Side-chain recognition between an antibody Fv and a STAS domain

The starting design is an antibody Fv set against a STAS domain-containing protein from Acidithiobacillaceae. All structures and effects described here are computed predictions about the interface, not measurements.

Target: MPAEATWERDSGGGLLLCGDWRLRPLDQVLRRGAGSLLRQRWEYLSFTKVTALDSATLAFVLDWQSAQRALGSPAELRDPPQTLLDLAKLYGLTQLWQENIHA

Starting design: VH: QVQLVQSGAEVKKPGSSVKVSCKASGGTSKRYYLSWVRQAPGQGLEWMGGIYGKNGVANYAQKFQGRVTITADESTSTAYMELSSLRSEDTAVYYCARGNGGVPPDDNQVWGKGTTVTVSS VL: QSVLTQPPSVSAAPGQKVTISCSGSSSNIEDNLVSWYQQLPGTAPKLLIYDDDKRPSGIPDRFSGSKSGTSATLGITGLQTGDEADYYCGTDDVNKPLGWVFGGGTKLTVL

Predicted complex (target, then binder):
């Protein structure tokens, strides 16, 4: 089956990422409303339904957090997979996330 | 179900200011975004700005930047929109609208009934 | 003038289907989520569609939204006389950060 990225509004005001958020599926979902995912104010970003990710996913997360901080959001990350945390370590970015990661 | 109750109609002279209130009842969530939208007689809808109630961060349409101030008082569940340097073109019905997300609406959006502001000399 | 273009009016008979278009650009409709609002005469607007094609609770499924490229469409089937209203589209614009825009509105007449 083709890899697909989708998203949902979580009941707590969070953005829930669903499915495969690697480069190709990520690019496809971004072409269909990406501006609103960044320009809306979200309370958190949740990874509970993410099935796959890569460095493109990390880049999106950083862009999302930057946009959310400009909107006054704490830009929380919820349930980040270990692979995302490992990528952040690899790029020296864990300081940016220490205050905003929740299980 | 959240209901929004707005303050009563206002008649103002050019150059003055108006402050319209929007009180929420029936809800307990502090995670909301409240927008102000106006509609001049016979015209369409025009977004003015909004505020995230929990932390008081406000956003404004460029057209109104410098003339509009949007605030919220969590203790009374009331948001306010103050428009200064009023002109006859500011005659309109002013609506508040509230939802859970940012500027775009979501499943829980509700609207107040509107406050008529008339600016005449 | 609005950057989102809607026809000034549309009409159809009871029981029929009507569509209302909203034309914009890549910076607004194509890249962002579109909403639709109904304003019955003398009343506040009401949300009909959000996130391009989702209905809030209480909105019947005869109202639908869709988007293709830089154009969005509100569909209404099984028209009723109570559907006579003004209809507005709305969305973000990437060139106007933190800004929301509405279309100019479409008056629906049910004949």
């Amino acid at each position: 089956m083709p890899a697909e990225a989708t998203w949902e509004r979580d009941s707590g005001g969070g953005l829930l990422l669903c499915g495969d958020w690697r480069l190709r599926p990520l690019d496809q979902v971004l072409r269909r409303g990406a501006g609103s995912l960044l320009r809306q104010r979200w309370e958190y970003l949740s990874f509970t339904k993410v099935t796959a990710l890569d460095s493109a996913t990390l880049a999106f997360v950083l862009d999302w957090q930057s946009a959310q901080r400009a909107l006054g959001s704490p830009a929380e990350l919820r349930d980040p997979p270990q692979t995302l945390l490992d990528l952040a370590k690899l790029y020296g970015l864990t300081q940016l996330w220490q205050e905003n990661i929740h299980a | 179900q959240v209901q929004l109750v707005q303050s009563g109609a206002e008649v103002k002279k050019p150059g003055s200011s108006v402050k319209v209130s929007c009180k929420a009842s029936g809800g307990t969530s502090k995670r909301y975004y409240l927008s102000w939208v106006r509609q001049a007689p016979g015209q369409g809808l025009e977004w003015m700005g909004g505020i995230y109630g929990k932390n008081g961060v406000a956003n404004y349409a460029q057209k109104f930047q410098g003339r509009v101030t949007i605030t919220a008082d969590e203790s009374t569940s009331t948001a306010y929109m103050e428009l200064s340097s009023l002109r006859s073109e500011d005659t309109a019905v002013y609506y508040c609208a509230r939802g859970n997300g940012g500027v775009p609406p979501d499943d829980n959006q509700v609207w107040g009934k509107g406050t008529t502001v008339t600016v005449s000399s | 003038q609005s950057v989102l273009t809607q026809p000034p009016s549309v009409s159809a008979a009871p029981g029929q289907k009507v569509t209302i278009s909203c034309s914009g650009s890549s910076s607004n409709i194509e890249d962002n989520l579109v909403s639709w609002y109904q304003q019955l005469p003398g009343t506040a607007p009401k949300l009909l569609i959000y996130d391009d094609d989702k209905r809030p609770s209480g909105i019947p499924d005869r109202f639908s939204g869709s988007k293709s490229g830089t154009s969005a469409t509100l569909g209404i089937t099984g028209l009723q006389t109570g559907d006579e209203a003004d209809y507005y589209c709305g969305t973000d614009d990437v060139n106007k950060p933190l800004g929301w825009v509405f279309g100019g509105g479409t008056k629906l007449t049910v004949l």

Numbering is sequential along each chain. Binder residues are marked VH or VL, and unmarked residues belong to the target.

The Fv sits on an arginine-rich surface. VL L33 packs against W7 and S36, VL D51 forms a salt bridge with R9, and VL N32 and VL D92 hydrogen-bond to R39 and S36, respectively. VH Y52 lies against R41, while the third VH loop reaches R9, Q40 and the R41 backbone. Each design is compared with the parent, the best design up to that point.

1. VL D52N is predicted to improve binding. In the second VL loop, both aspartate and asparagine only graze R32. Neighbouring VL D51 gains packing on W7, while VH P104 loses its packing on Q40. Removing a charge may help VL D51 settle, though the contacts do not establish this. The design becomes the parent.

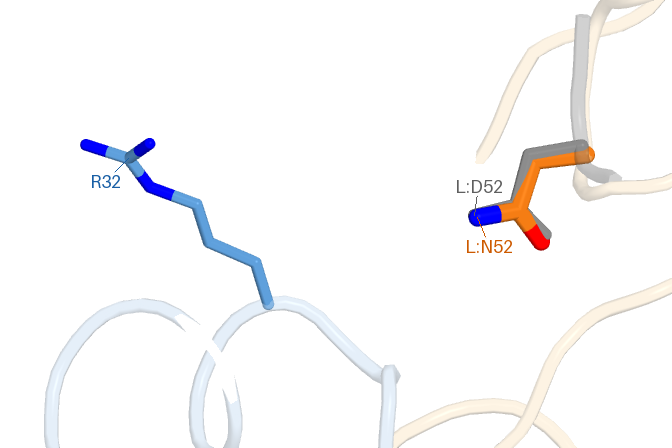
VL D52N near R32, with the old side chain gray, the new one orange and target residues blue. Throughout, dashed lines are the polar contacts of just the one model drawn; some don't hold up in repeat predictions, and the text doesn't count them.

2. VH G102S is predicted to impair binding. Glycine, in the third VH loop, lightly touches Q40 and R41, whereas serine hydrogen-bonds to R9 and packs on Q40. Other contacts form too, but the hydrogen bonds from VL N32 to R39 and VL D92 to S36 disappear. The local gain seems to cost more elsewhere.

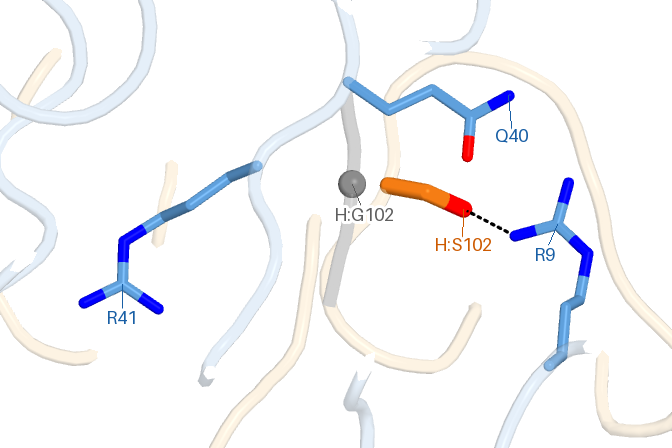
VH G102S with R9, Q40 and R41.

3. VL E30V is also predicted to impair binding. Glutamate, in the first VL loop, skims R31, R32 and G33, and valine adds only a faint touch on L30. A hydrophobic, β-branched residue may suit this polar edge poorly, but the contacts give no clear cause.

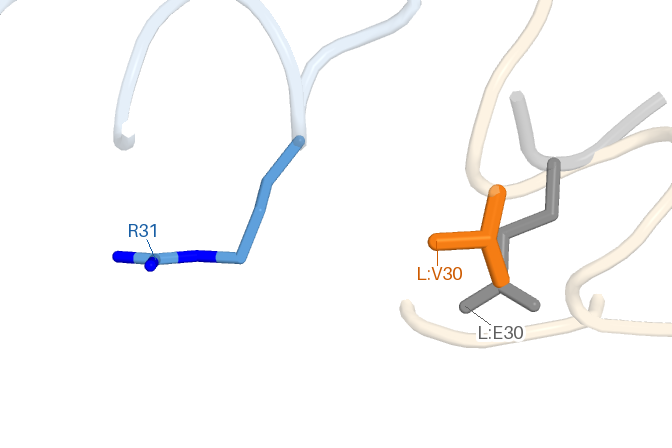
VL E30V beside R31.

4. VL L33I is predicted to impair binding severely, and the complex cannot be modelled reliably. Leucine packs on W7, G33 and S36, and its backbone hydrogen-bonds to the last two. Isoleucine is equally large but branches nearer the backbone, so shape probably matters here.

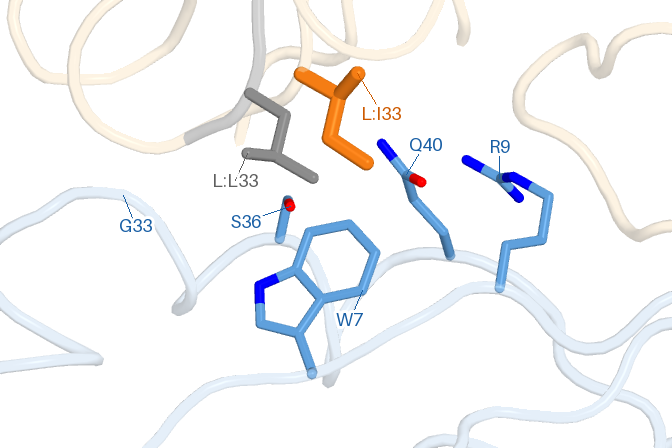
VL L33I among W7, R9, G33, S36 and Q40.

5. With VL D92S, predicted binding is greatly impaired and the Fv's placement becomes uncertain. The aspartate, in the third VL loop, hydrogen-bonds to S36 and Q40 and lies against R39. Serine, shorter and neutral, presumably cannot maintain that network.

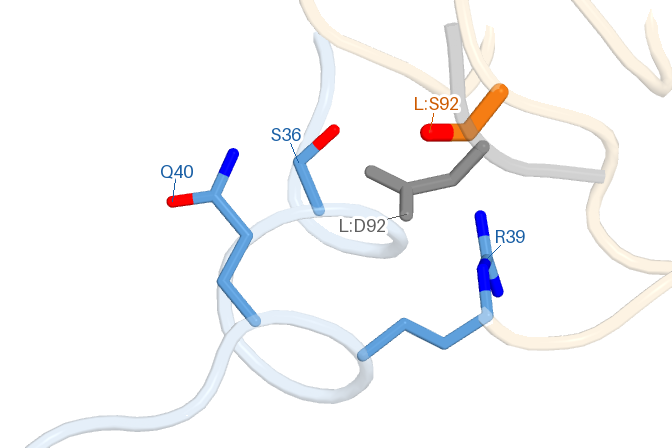
VL D92S with S36, R39 and Q40.

6. VL D51N is predicted to impair binding sharply, leaving no dependable model. Aspartate packs on W7 and pairs with R9. Asparagine keeps nearly the same shape without the charge, which points to the salt bridge as the essential feature.

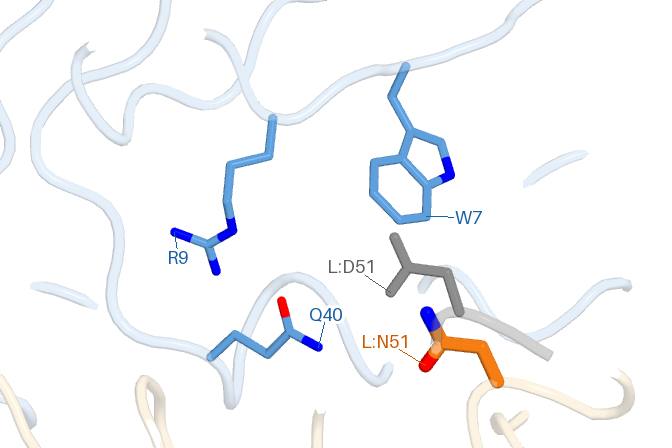
VL D51N with W7, R9 and Q40.

7. VH N55D is predicted to improve binding. In the second VH loop, asparagine's hydrogen bond to the G72 backbone gives way to a salt bridge with R41. VH P104 regains Q40, although VL D92 and VL V94 lose their packing on R39. The new charge pair is the likely benefit, and the substitution is carried forward.

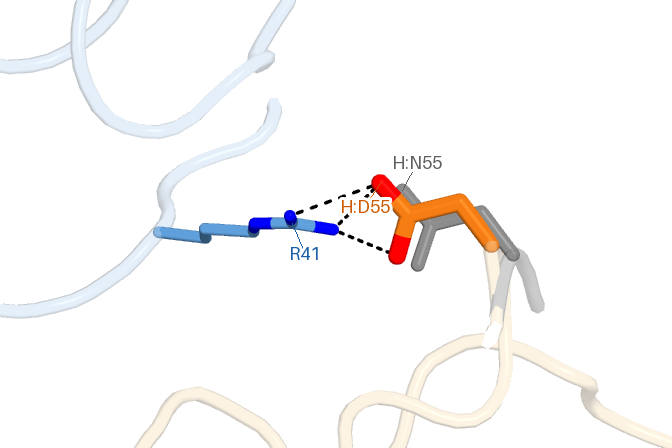
VH N55D beside R41, with the old binder laid onto the new pose.

8. VL L33A is predicted to impair binding heavily, with no trustworthy arrangement of the complex. A methyl group probably cannot fill the space leucine occupies against W7, G33 and S36. Together with isoleucine, this suggests that both reach and shape count.

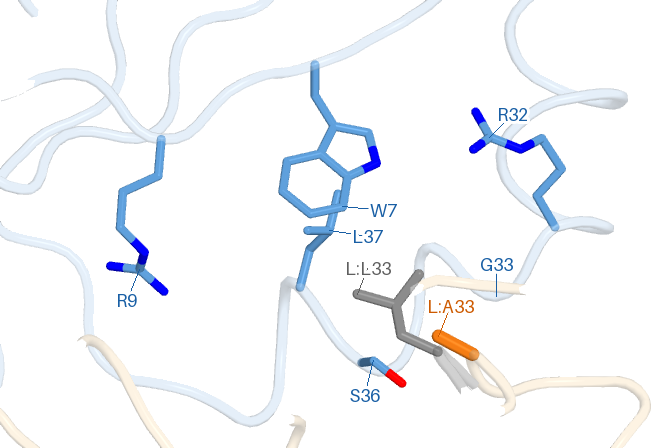
VL L33A among W7, R9, R32, G33, S36 and L37.

9. VL E30Y leaves predicted binding about the same, and the parent stays. Tyrosine brushes only R31, where glutamate also skimmed R32 and G33, and VL D92 regains packing on R39. The negative charge appears dispensable, so its loss alone is unlikely to explain the valine result.

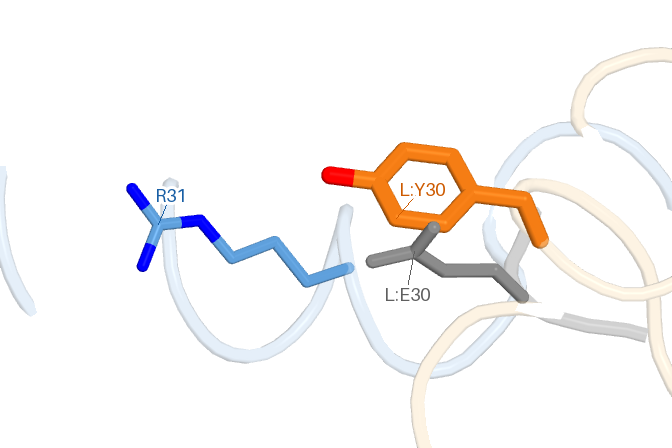
VL E30Y beside R31.

10. VL D51I is predicted to impair binding drastically, and no credible complex emerges. Isoleucine could in principle pack on W7 as aspartate does, but it cannot pair with R9. Both neutral replacements thus suggest a need for the carboxylate.

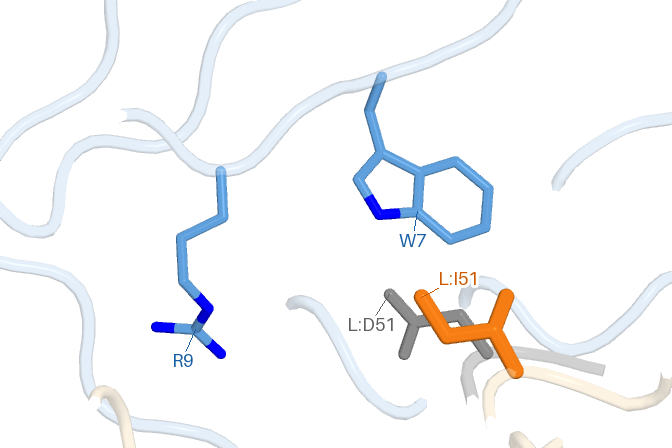
VL D51I with W7 and R9.

11. VL N32G is predicted to improve binding. In this parent, the first-loop asparagine only grazes the target, and glycine drops its faint contacts with G35 and R39. VL D51 gains a hydrogen bond to W7, the VL D93 backbone gains one to R39, and VL V94 packs on S36, although a salt bridge between VL D92 and R39 is lost. Removing the side chain may let the loops seat more closely. This design becomes the parent.

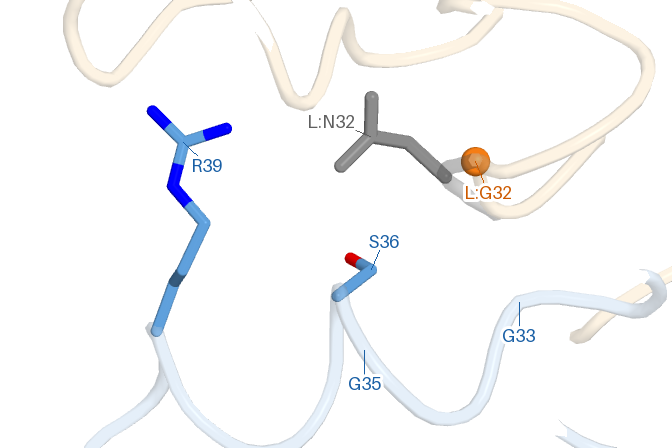
VL N32G with G33, G35, S36 and R39.

12. VH Y52F makes little difference to predicted binding and is not kept. Phenylalanine preserves the second VH loop's packing on R41 and also reaches L71. The VH G53 backbone gains a hydrogen bond to R41, while the VL V94 backbone loses one to R39. The hydroxyl seems unnecessary.

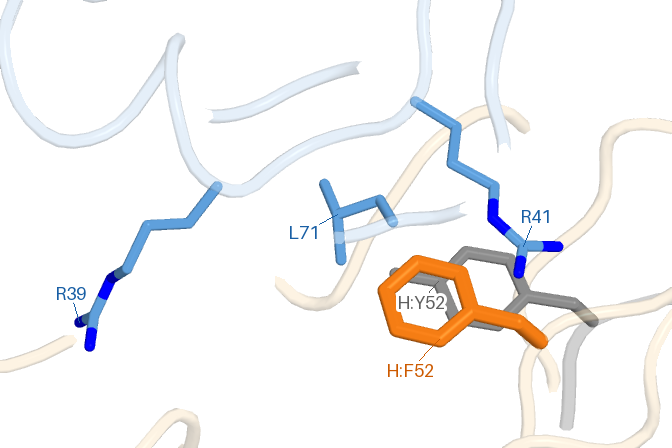
VH Y52F with R39, R41 and L71.

13. VL V94I is predicted to be neutral, so valine remains. Both residues, in the third VL loop, pack on S36 and hydrogen-bond to R39 through the backbone. The extra carbon finds no new partner.

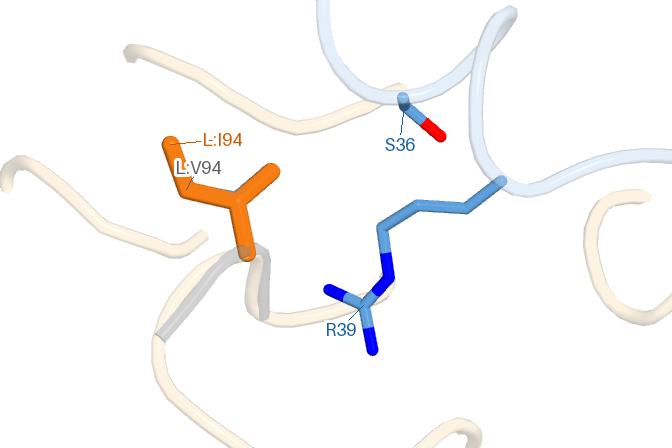
VL V94I with S36 and R39.

14. VL D31E leaves predicted binding essentially unchanged and is set aside. Aspartate, in the first VL loop, lightly contacts L30, R31, G33 and S36. The longer glutamate also brushes R32 but forms no salt bridge, so proximity to arginines apparently earns little by itself.

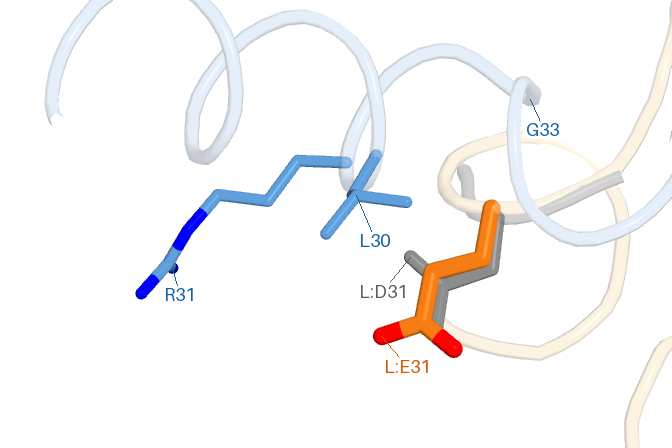
VL D31E with L30, R31 and G33.

15. VL L33Q is predicted to impair binding greatly. Glutamine still packs on W7, but trades leucine's packing on G33 and S36 for hydrogen bonds. Despite gains elsewhere, including a salt bridge from VH K54 to E43, the hydrogen bonds from VL D51 to W7 and VL N52 to the R32 backbone vanish, as does VH D106 packing on R9. Polar contacts seem a poor substitute for leucine's close nonpolar fit.

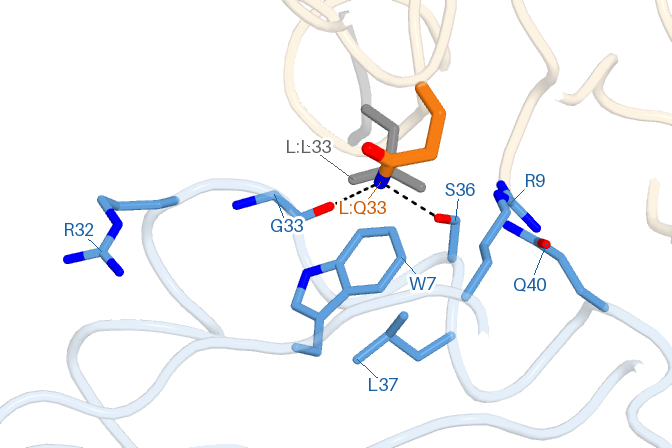
VL L33Q among W7, R9, R32, G33, S36, L37 and Q40.

16. VH Y52R is predicted to impair binding. Arginine packs on R41 as tyrosine does, but brings like charges together. VL D92 recovers its salt bridge with R39, while VL D93 and VL V94 lose their backbone bonds to that residue and VL V94 stops packing on S36. Repulsion is a plausible cause, since neutral phenylalanine is tolerated.

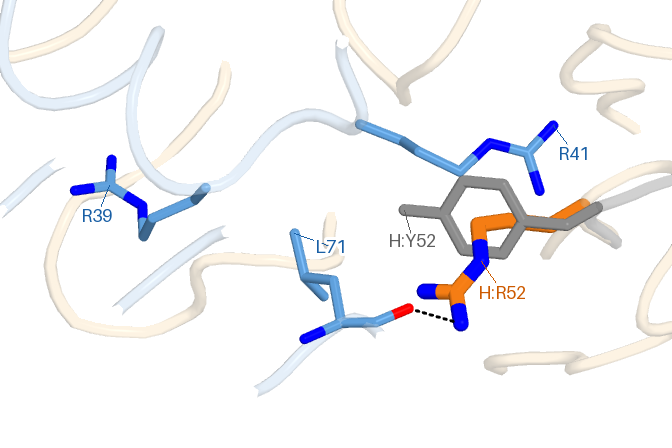
VH Y52R with R39, R41 and L71.

17. VH G101S has no appreciable predicted effect, and the parent is retained. Glycine and serine make the same backbone-to-backbone hydrogen bond from the third VH loop to R41, which needs no side chain.

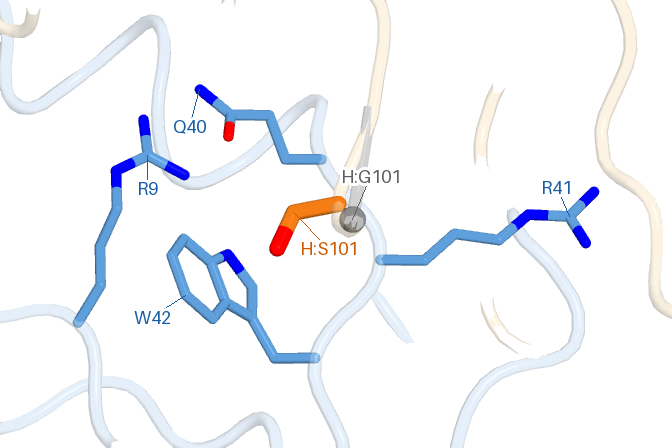
VH G101S with R9, Q40, R41 and W42.

The best design overall is design 11, carrying VL D52N + VH N55D + VL N32G. Its interface is modelled with confidence, and it is predicted to bind far better than the starting design.

Final design: VH: QVQLVQSGAEVKKPGSSVKVSCKASGGTSKRYYLSWVRQAPGQGLEWMGGIYGKDGVANYAQKFQGRVTITADESTSTAYMELSSLRSEDTAVYYCARGNGGVPPDDNQVWGKGTTVTVSS VL: QSVLTQPPSVSAAPGQKVTISCSGSSSNIEDGLVSWYQQLPGTAPKLLIYDNDKRPSGIPDRFSGSKSGTSATLGITGLQTGDEADYYCGTDDVNKPLGWVFGGGTKLTVL

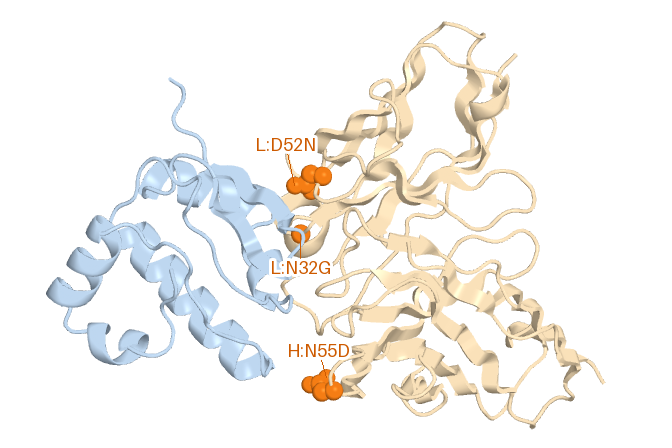
The final complex, with the target pale blue, the binder pale orange and side chains that differ from the start as orange spheres.

For this target, the predictions favor three anchors: leucine at VL 33 against W7, G33 and S36, aspartate at VL 51 paired with R9, and aspartate at VL 92 bonded to S36. R41 is best served by aspartate at VH 55 and a neutral aromatic ring at VH 52. Glycine is favored at VL 32, where it appears to help the third VL loop's backbone engage R39, and asparagine at VL 52, which in the final model bonds to the R32 backbone. Conservative changes at VL 31, VL 94 and VH 101 are tolerated.

The predictions argue against neutralizing either anchor aspartate, making VL 33 smaller, β-branched or polar, placing a positive charge against R41, and using serine at VH 102 or valine at VL 30. On this basic surface they favor negative charge where it has a well-placed partner, rather than everywhere.